# Fitting a nanobody to a mixed polar and nonpolar surface

On the helices and loops of this site, leucines and aromatic rings lie among acidic and basic side chains. A binder has to cover the oily patches without leaving charged groups cut off from both water and a partner. The target is a DNA polymerase beta domain protein region from Pyrodictiaceae, and the binder is a nanobody.

Target sequence: MVDKIDVLMAKWFYELRDTWREAARIVARAAKRLYPDARVYLIGSVAEGTFTATSDLDILVVLPRDPDPRERLEAKTRILLTAFDEGLPLHYPVDLHVVGPKGFERYKRHAKRMIPLDH

Starting nanobody: QVQLVESGGGLVQAGGSLRLSCAASGNILSVYLMGWYRQTPGSQRELVATIIRSRRTDAGNTNYVDSVKGRFTISGDNAKNTVYLQMSSLKPEDTAVYYCNLLQVPRSTGELLDYWGQGTQVTVSS

Predicted structure:
Amino acid sequence: MVDKIDVLMAKWFYELRDTWREAARIVARAAKRLYPDARVYLIGSVAEGTFTATSDLDILVVLPRDPDPRERLEAKTRILLTAFDEGLPLHYPVDLHVVGPKGFERYKRHAKRMIPLDH
Amino acid sequence: QVQLVESGGGLVQAGGSLRLSCAASGNILSVYLMGWYRQTPGSQRELVATIIRSRRTDAGNTNYVDSVKGRFTISGDNAKNTVYLQMSSLKPEDTAVYYCNLLQVPRSTGELLDYWGQGTQVTVSS
Repeated sequence: MVDKIDVLMAKWFYELRDTWREAARIVARAAKRLYPDARVYLIGSVAEGTFTATSDLDILVVLPRDPDPRERLEAKTRILLTAFDEGLPLHYPVDLHVVGPKGFERYKRHAKRMIPLDH
Repeated sequence: QVQLVESGGGLVQAGGSLRLSCAASGNILSVYLMGWYRQTPGSQRELVATIIRSRRTDAGNTNYVDSVKGRFTISGDNAKNTVYLQMSSLKPEDTAVYYCNLLQVPRSTGELLDYWGQGTQVTVSS
């Protein structure tokens, strides 16, 4: 008998495969509208082409100055709510990482691929 | 303006249950984030649970702090503009004032608008 979780995971894999480019575009557009000086990158398994049914769409937003924890939470909230309002499905498996120059250096050292999304 | 009114707090014995309600009214946008926070005297306000709300659906993306996972459930009711926190298996350390929060971002300004209720006391006795 197919587990309910197995059916749900298969659905998420096909959803992500077919939609991640549009989802990434929506999120990046929202980020750039709210933070014009930010740089926006696709990272993680989708950027590497290795994603699975359990993967998230990982988006990195790099602010021009290092945010404190409250500023980081505020930025994530503003960007996500704006993206949802602009058509991103509410259950979309997106993981938004907001950093400044110091955090960006850490991502550069560890990320296998970083694909620019800010145009 | 948005107003938030919490209800459902009270005194309950350890192992018991309570359901908190937060009714929202005023100028509520089509997509917004609601959540529950809690605070004990002398401490910072702590996130408990959040739910993304939309006029289009009652289902929303939820998130919980680890200490309440499996015991608390956040849910919404669009017909009543209300969010609930169902609390079960309550422990004395859950004793706090619980605050409802609503965040929204108007498309025209992009500004994060942040609204809080007055809070409701939950006391869990051993």

All structures and binding outcomes here come from computed models, not measurements. Each candidate makes one substitution in the parent, the best design so far. Numbering is sequential along each chain and follows no antibody scheme.

## 1. Arg107Leu

What does Arg107Leu in CDR3 do?

Prediction: It is strongly deleterious. Arg107 forms a salt bridge with target Asp85, despite lying near the like charge of target Arg33. With leucine, no reliable binding pose emerges, suggesting that the charge pair helps anchor the loop.

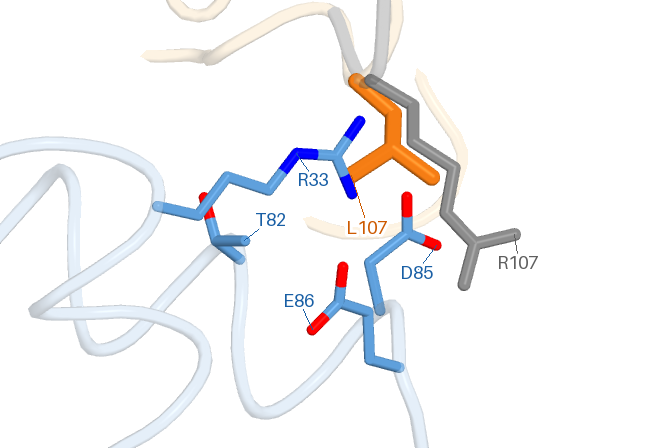
Arg107Leu is shown near target Arg33, Asp85 and Glu86, with the old side chain gray, the new one orange and target residues blue. Throughout, dashed lines are the polar contacts of just the one model drawn; the description keeps to bonds found in a majority of the models.

## 2. Leu103Met

How does Leu103Met in CDR3 fare?

Prediction: It outperforms the parent in silico and is carried forward. Leucine only grazes target Thr77 and Leu81, whereas methionine rests against Thr77. The backbone of binder Ala59 also gains a hydrogen bond to target His91. Either change may contribute.

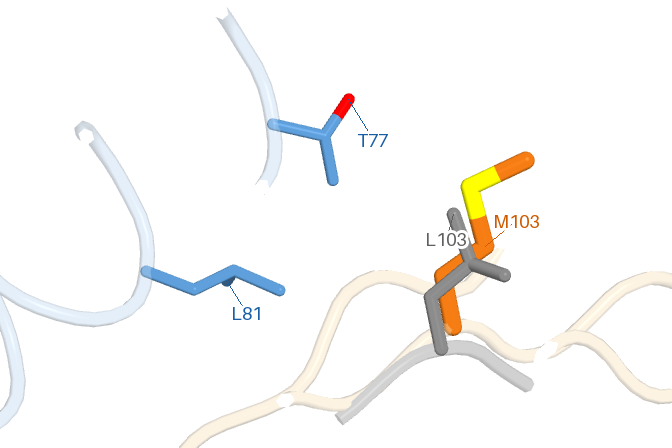
Leu103Met is shown with target Thr77 and Leu81.

## 3. Ser30Tyr

What follows from Ser30Tyr in CDR1?

Prediction: The substitution is deleterious. Serine hydrogen-bonds to target Asp85, which tyrosine merely brushes, and the binder's Ala59 bond to His91 disappears. Tyrosine's hydroxyl probably sits too far out to take over serine's role.

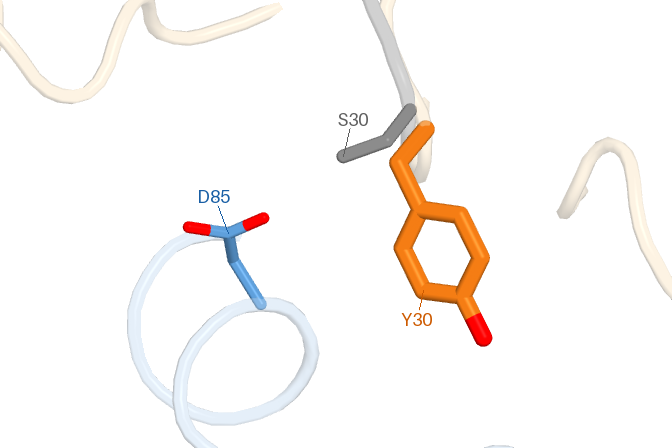
Ser30Tyr is shown with target Asp85.

## 4. Ser54Trp

What is the effect of Ser54Trp in CDR2?

Prediction: This candidate underperforms badly in silico. Serine lies against target Leu90, and tryptophan extends the contact to Phe84, but binder Ala59 loses its bond to His91. The bulky ring may disturb the loop despite suiting its hydrophobic neighbors chemically.

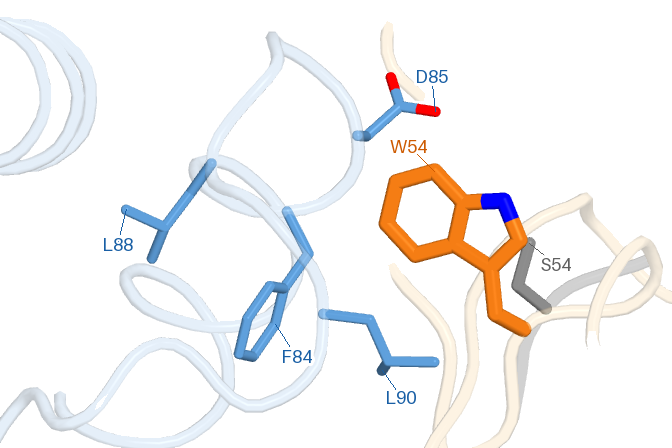
Ser54Trp is shown with target Phe84, Asp85, Leu88 and Leu90.

## 5. Tyr32Asn

How does Tyr32Asn in CDR1 compare?

Prediction: It is beneficial and joins Met103 in the new parent. Both side chains make only glancing contact with target Leu81, and binder Met103 loses its packing against Thr77. The contacts do not explain the gain.

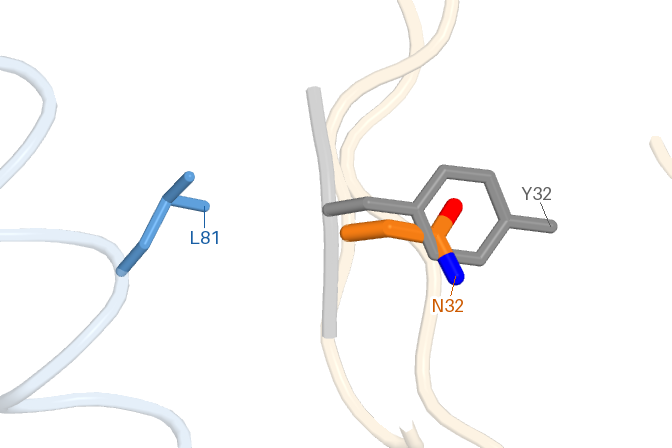
Tyr32Asn is shown with target Leu81.

## 6. Arg53Ser

What happens with Arg53Ser in CDR2?

Prediction: The candidate underperforms in silico. Arginine skims target Leu90, while serine makes no lasting contact. Binder Ile52 gains packing against Leu90, but Ala59 loses its bond to His91, so arginine may matter indirectly, by supporting the loop's shape.

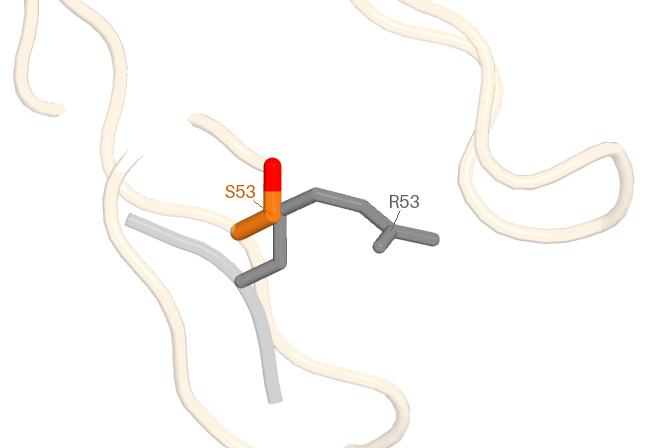
Arg53Ser is shown with no target residue close enough to draw.

## 7. Ile52Trp

What does Ile52Trp in CDR2 change?

Prediction: It is neutral, and the parent stays. Isoleucine contacts target Phe84, while tryptophan also reaches Thr77, Leu80 and Leu81. Binder Leu33 loses its own contact with Leu81, so the ring may largely trade one hydrophobic contact for another.

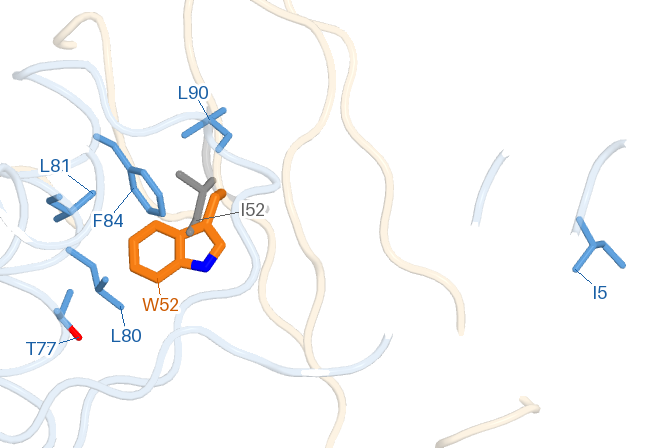
Ile52Trp is shown with target residues including Thr77, Leu80, Leu81 and Phe84.

## 8. Leu112Asp

How does Leu112Asp in CDR3 perform?

Prediction: It is severely deleterious. Leucine nestles against target Glu74, Thr77 and Arg78, and with aspartate the complex cannot be modeled with confidence. Charged residues also have nonpolar stems, which leucine probably covers in a way a short carboxylate cannot.

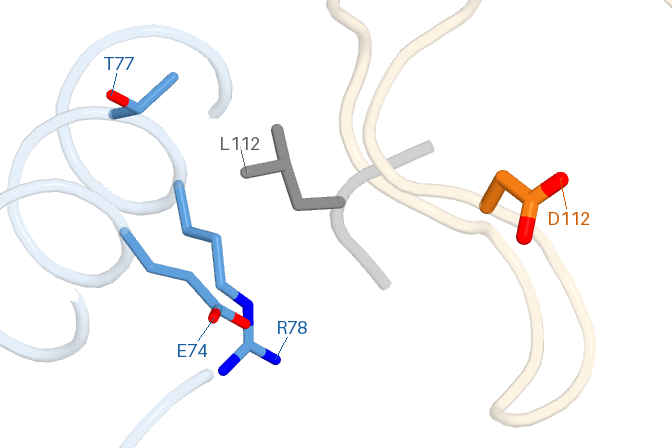
Leu112Asp is laid onto the parent's pose beside target Glu74, Thr77 and Arg78.

## 9. Leu112Gln

What about Leu112Gln at the same position?

Prediction: It underperforms by a wide margin in silico. Leucine's packing against target Glu74, Thr77 and Arg78 again gives way to an uncertain pose. Glutamine is uncharged, so lost hydrophobic character explains both results better than charge repulsion does.

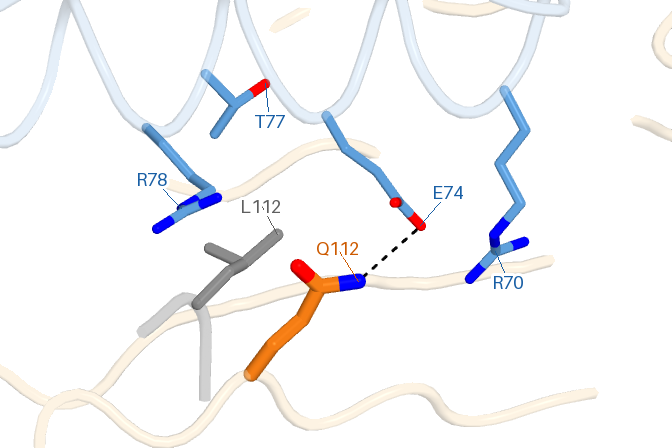
Leu112Gln is shown with target Arg70, Glu74, Thr77 and Arg78.

## 10. Leu33Ile

Where does Leu33Ile in CDR1 leave the design?

Prediction: The swap is deleterious. Both isomers press against target Leu81, but binder Ala59 loses its bond to His91. Branching nearer the backbone might subtly alter the fit, though the local contacts show no cause.

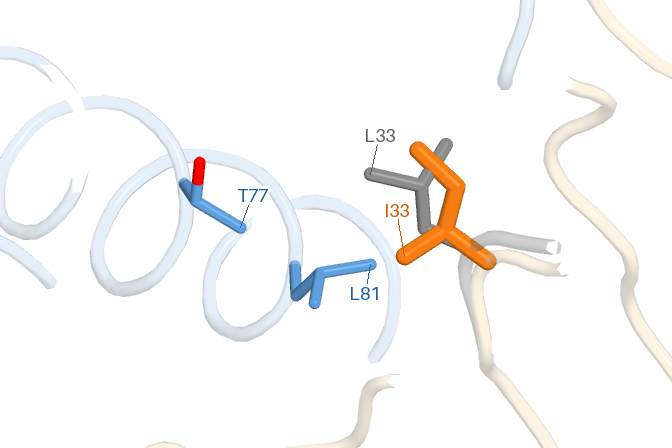
Leu33Ile is shown with target Thr77 and Leu81.

## 11. Met103Ile

What comes of Met103Ile in CDR3?

Prediction: It outperforms in silico and becomes the parent, retaining Asn32. Like methionine in the preceding parent, isoleucine scarcely touches target Thr77 and Leu81, but the binder shifts position. Its Ile52 now meets target Met9, and its Asn61 packs against Ala10 and hydrogen-bonds to that residue's backbone. These contacts plausibly outweigh the loss of Ala59's bond to His91.

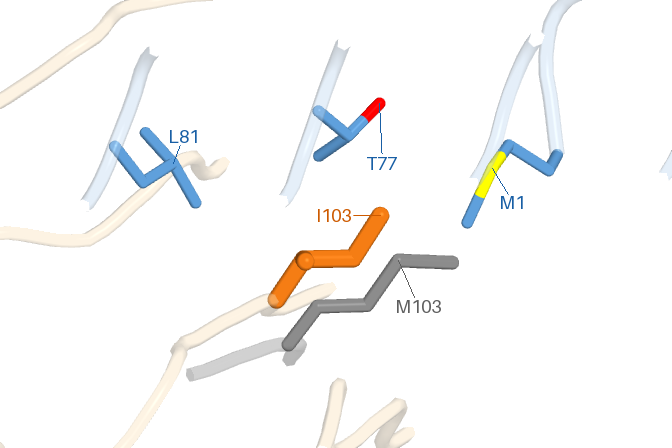
Met103Ile is shown with target Met1, Thr77 and Leu81.

## 12. Arg56Leu

How does Arg56Leu in CDR2 turn out?

Prediction: It is highly deleterious. Arginine hydrogen-bonds to the backbone of target Asp85, whereas leucine finds no stable contact. The pose moves, and although binder Ser30 gains a bond to Asp85, Ile52 and Asn61 let go of Met9 and Ala10. Arginine's bond probably helps orient the binder.

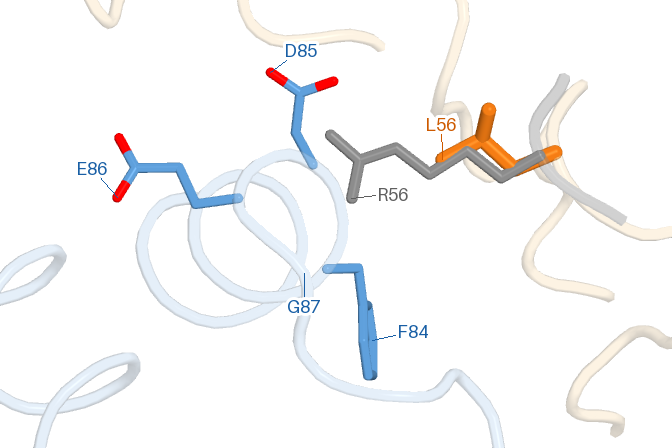
Arg56Leu is shown with target Phe84, Asp85, Glu86 and Gly87.

## 13. Ile52Arg

What results from Ile52Arg in CDR2?

Prediction: The candidate falls far short of the parent in silico. Arginine keeps isoleucine's contact with target Phe84 and bonds to the Leu90 backbone, but gives up Met9. As the pose shifts, binder Leu33, Arg56 and Gly60 lose their links to Leu81, Asp85 and His91, respectively. Since tryptophan is tolerated in an earlier parent, charge seems a likelier problem than size.

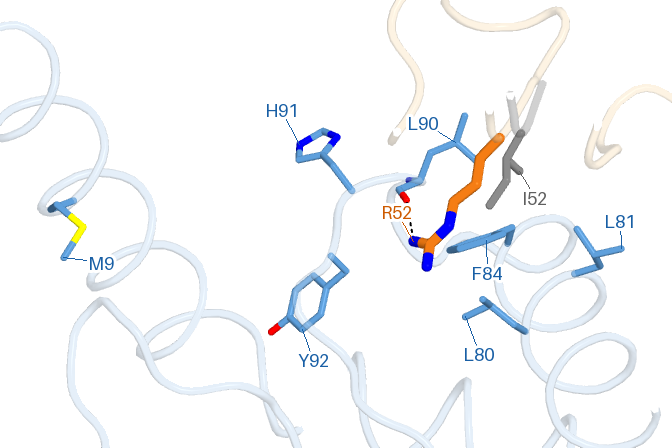
Ile52Arg is shown with target residues including Met9, Phe84, Leu90 and His91.

## 14. Gly110Tyr

How does Gly110Tyr in CDR3 behave?

Prediction: It is strongly deleterious. Tyrosine keeps glycine's backbone hydrogen bond to target Arg78, adds one to Arg33, and packs against Arg33, Leu34 and Thr82. However, the binder moves, separating its Ile52 and Asn61 from Met9 and Ala10. Making room for the ring apparently costs more than its contacts return.

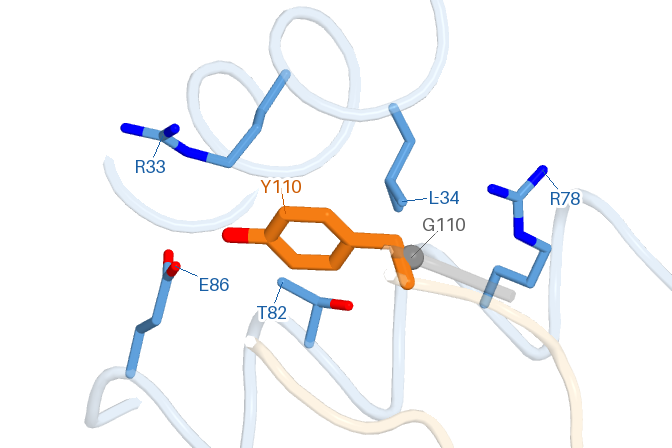
Gly110Tyr is shown with target residues including Arg33, Leu34, Arg78 and Thr82.

## 15. Arg107Lys

What effect does Arg107Lys in CDR3 have?

Prediction: It is neutral, so arginine remains. In this parent, arginine forms salt bridges with target Asp85 and Glu86. Lysine keeps the packing and salt bridge at Asp85, dropping both the Glu86 bridge and the close approach to Arg33. Together with the leucine result, this points to positive charge as the key feature.

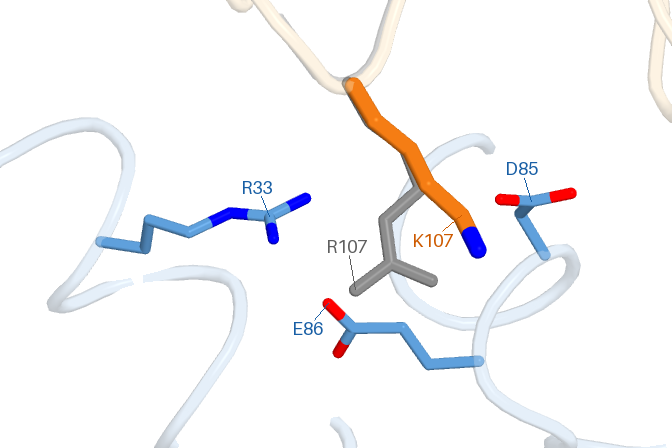
Arg107Lys is shown with target Arg33, Asp85 and Glu86.

## 16. Gly110Arg

How does Gly110Arg in CDR3 compare?

Prediction: It underperforms heavily in silico. Glycine's backbone bonds to target Arg78, but arginine yields no dependable pose. As with tyrosine, bulk is a plausible cause, perhaps compounded by repulsion from target Arg33 and Arg78.

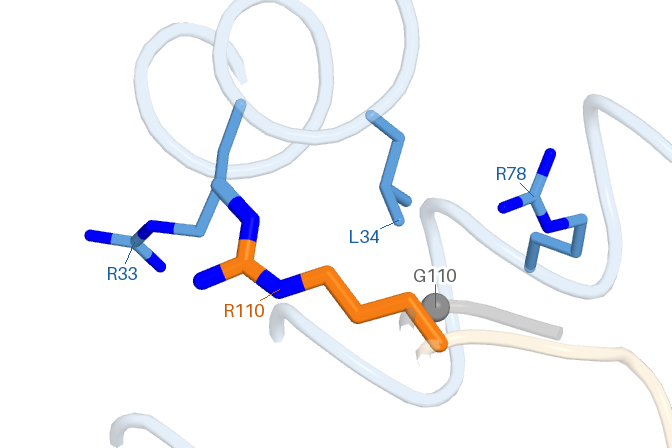
Gly110Arg is shown with target Arg33, Leu34 and Arg78.

## What the predictions favor

The best design carries Tyr32Asn and Leu103Ile, the latter reached through methionine. It has a confidently modeled interface and far outperforms the starting nanobody in silico.

Best design: QVQLVESGGGLVQAGGSLRLSCAASGNILSVNLMGWYRQTPGSQRELVATIIRSRRTDAGNTNYVDSVKGRFTISGDNAKNTVYLQMSSLKPEDTAVYYCNLIQVPRSTGELLDYWGQGTQVTVSS

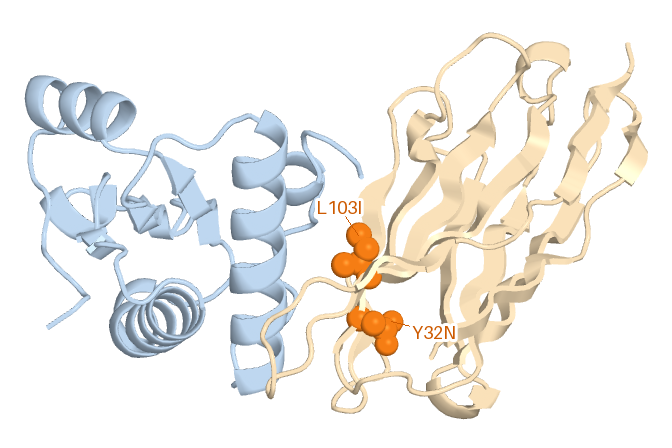
The whole final complex shows the target in pale blue and the binder in pale orange, with side chains that differ from the start as orange spheres.

The predictions favor nonpolar packing ringed by polar anchors. Binder Val31, Leu33, Ile52 and Val105 together cover target Leu81 and Phe84, with Ile52 also reaching Met9. Leu112 supplies hydrophobic contact along Glu74, Thr77 and Arg78. Around these, position 107 needs a positive charge for target Asp85, Arg56 bonds to that residue's backbone, and Gly110 bonds to Arg78. Binder framework residues Gly60, Asn61 and Asn63 add hydrogen bonds to target Leu8, Ala10, Leu90 and His91, though none is tested by substitution.

Asn32 and Ile103 are favored despite little direct contact, and Leu33 and Arg53 are worth keeping. The models argue against bulky side chains at binder positions 30, 54 and 110, polar ones at 112, arginine at 52, and leucine in place of the arginines at 56 and 107.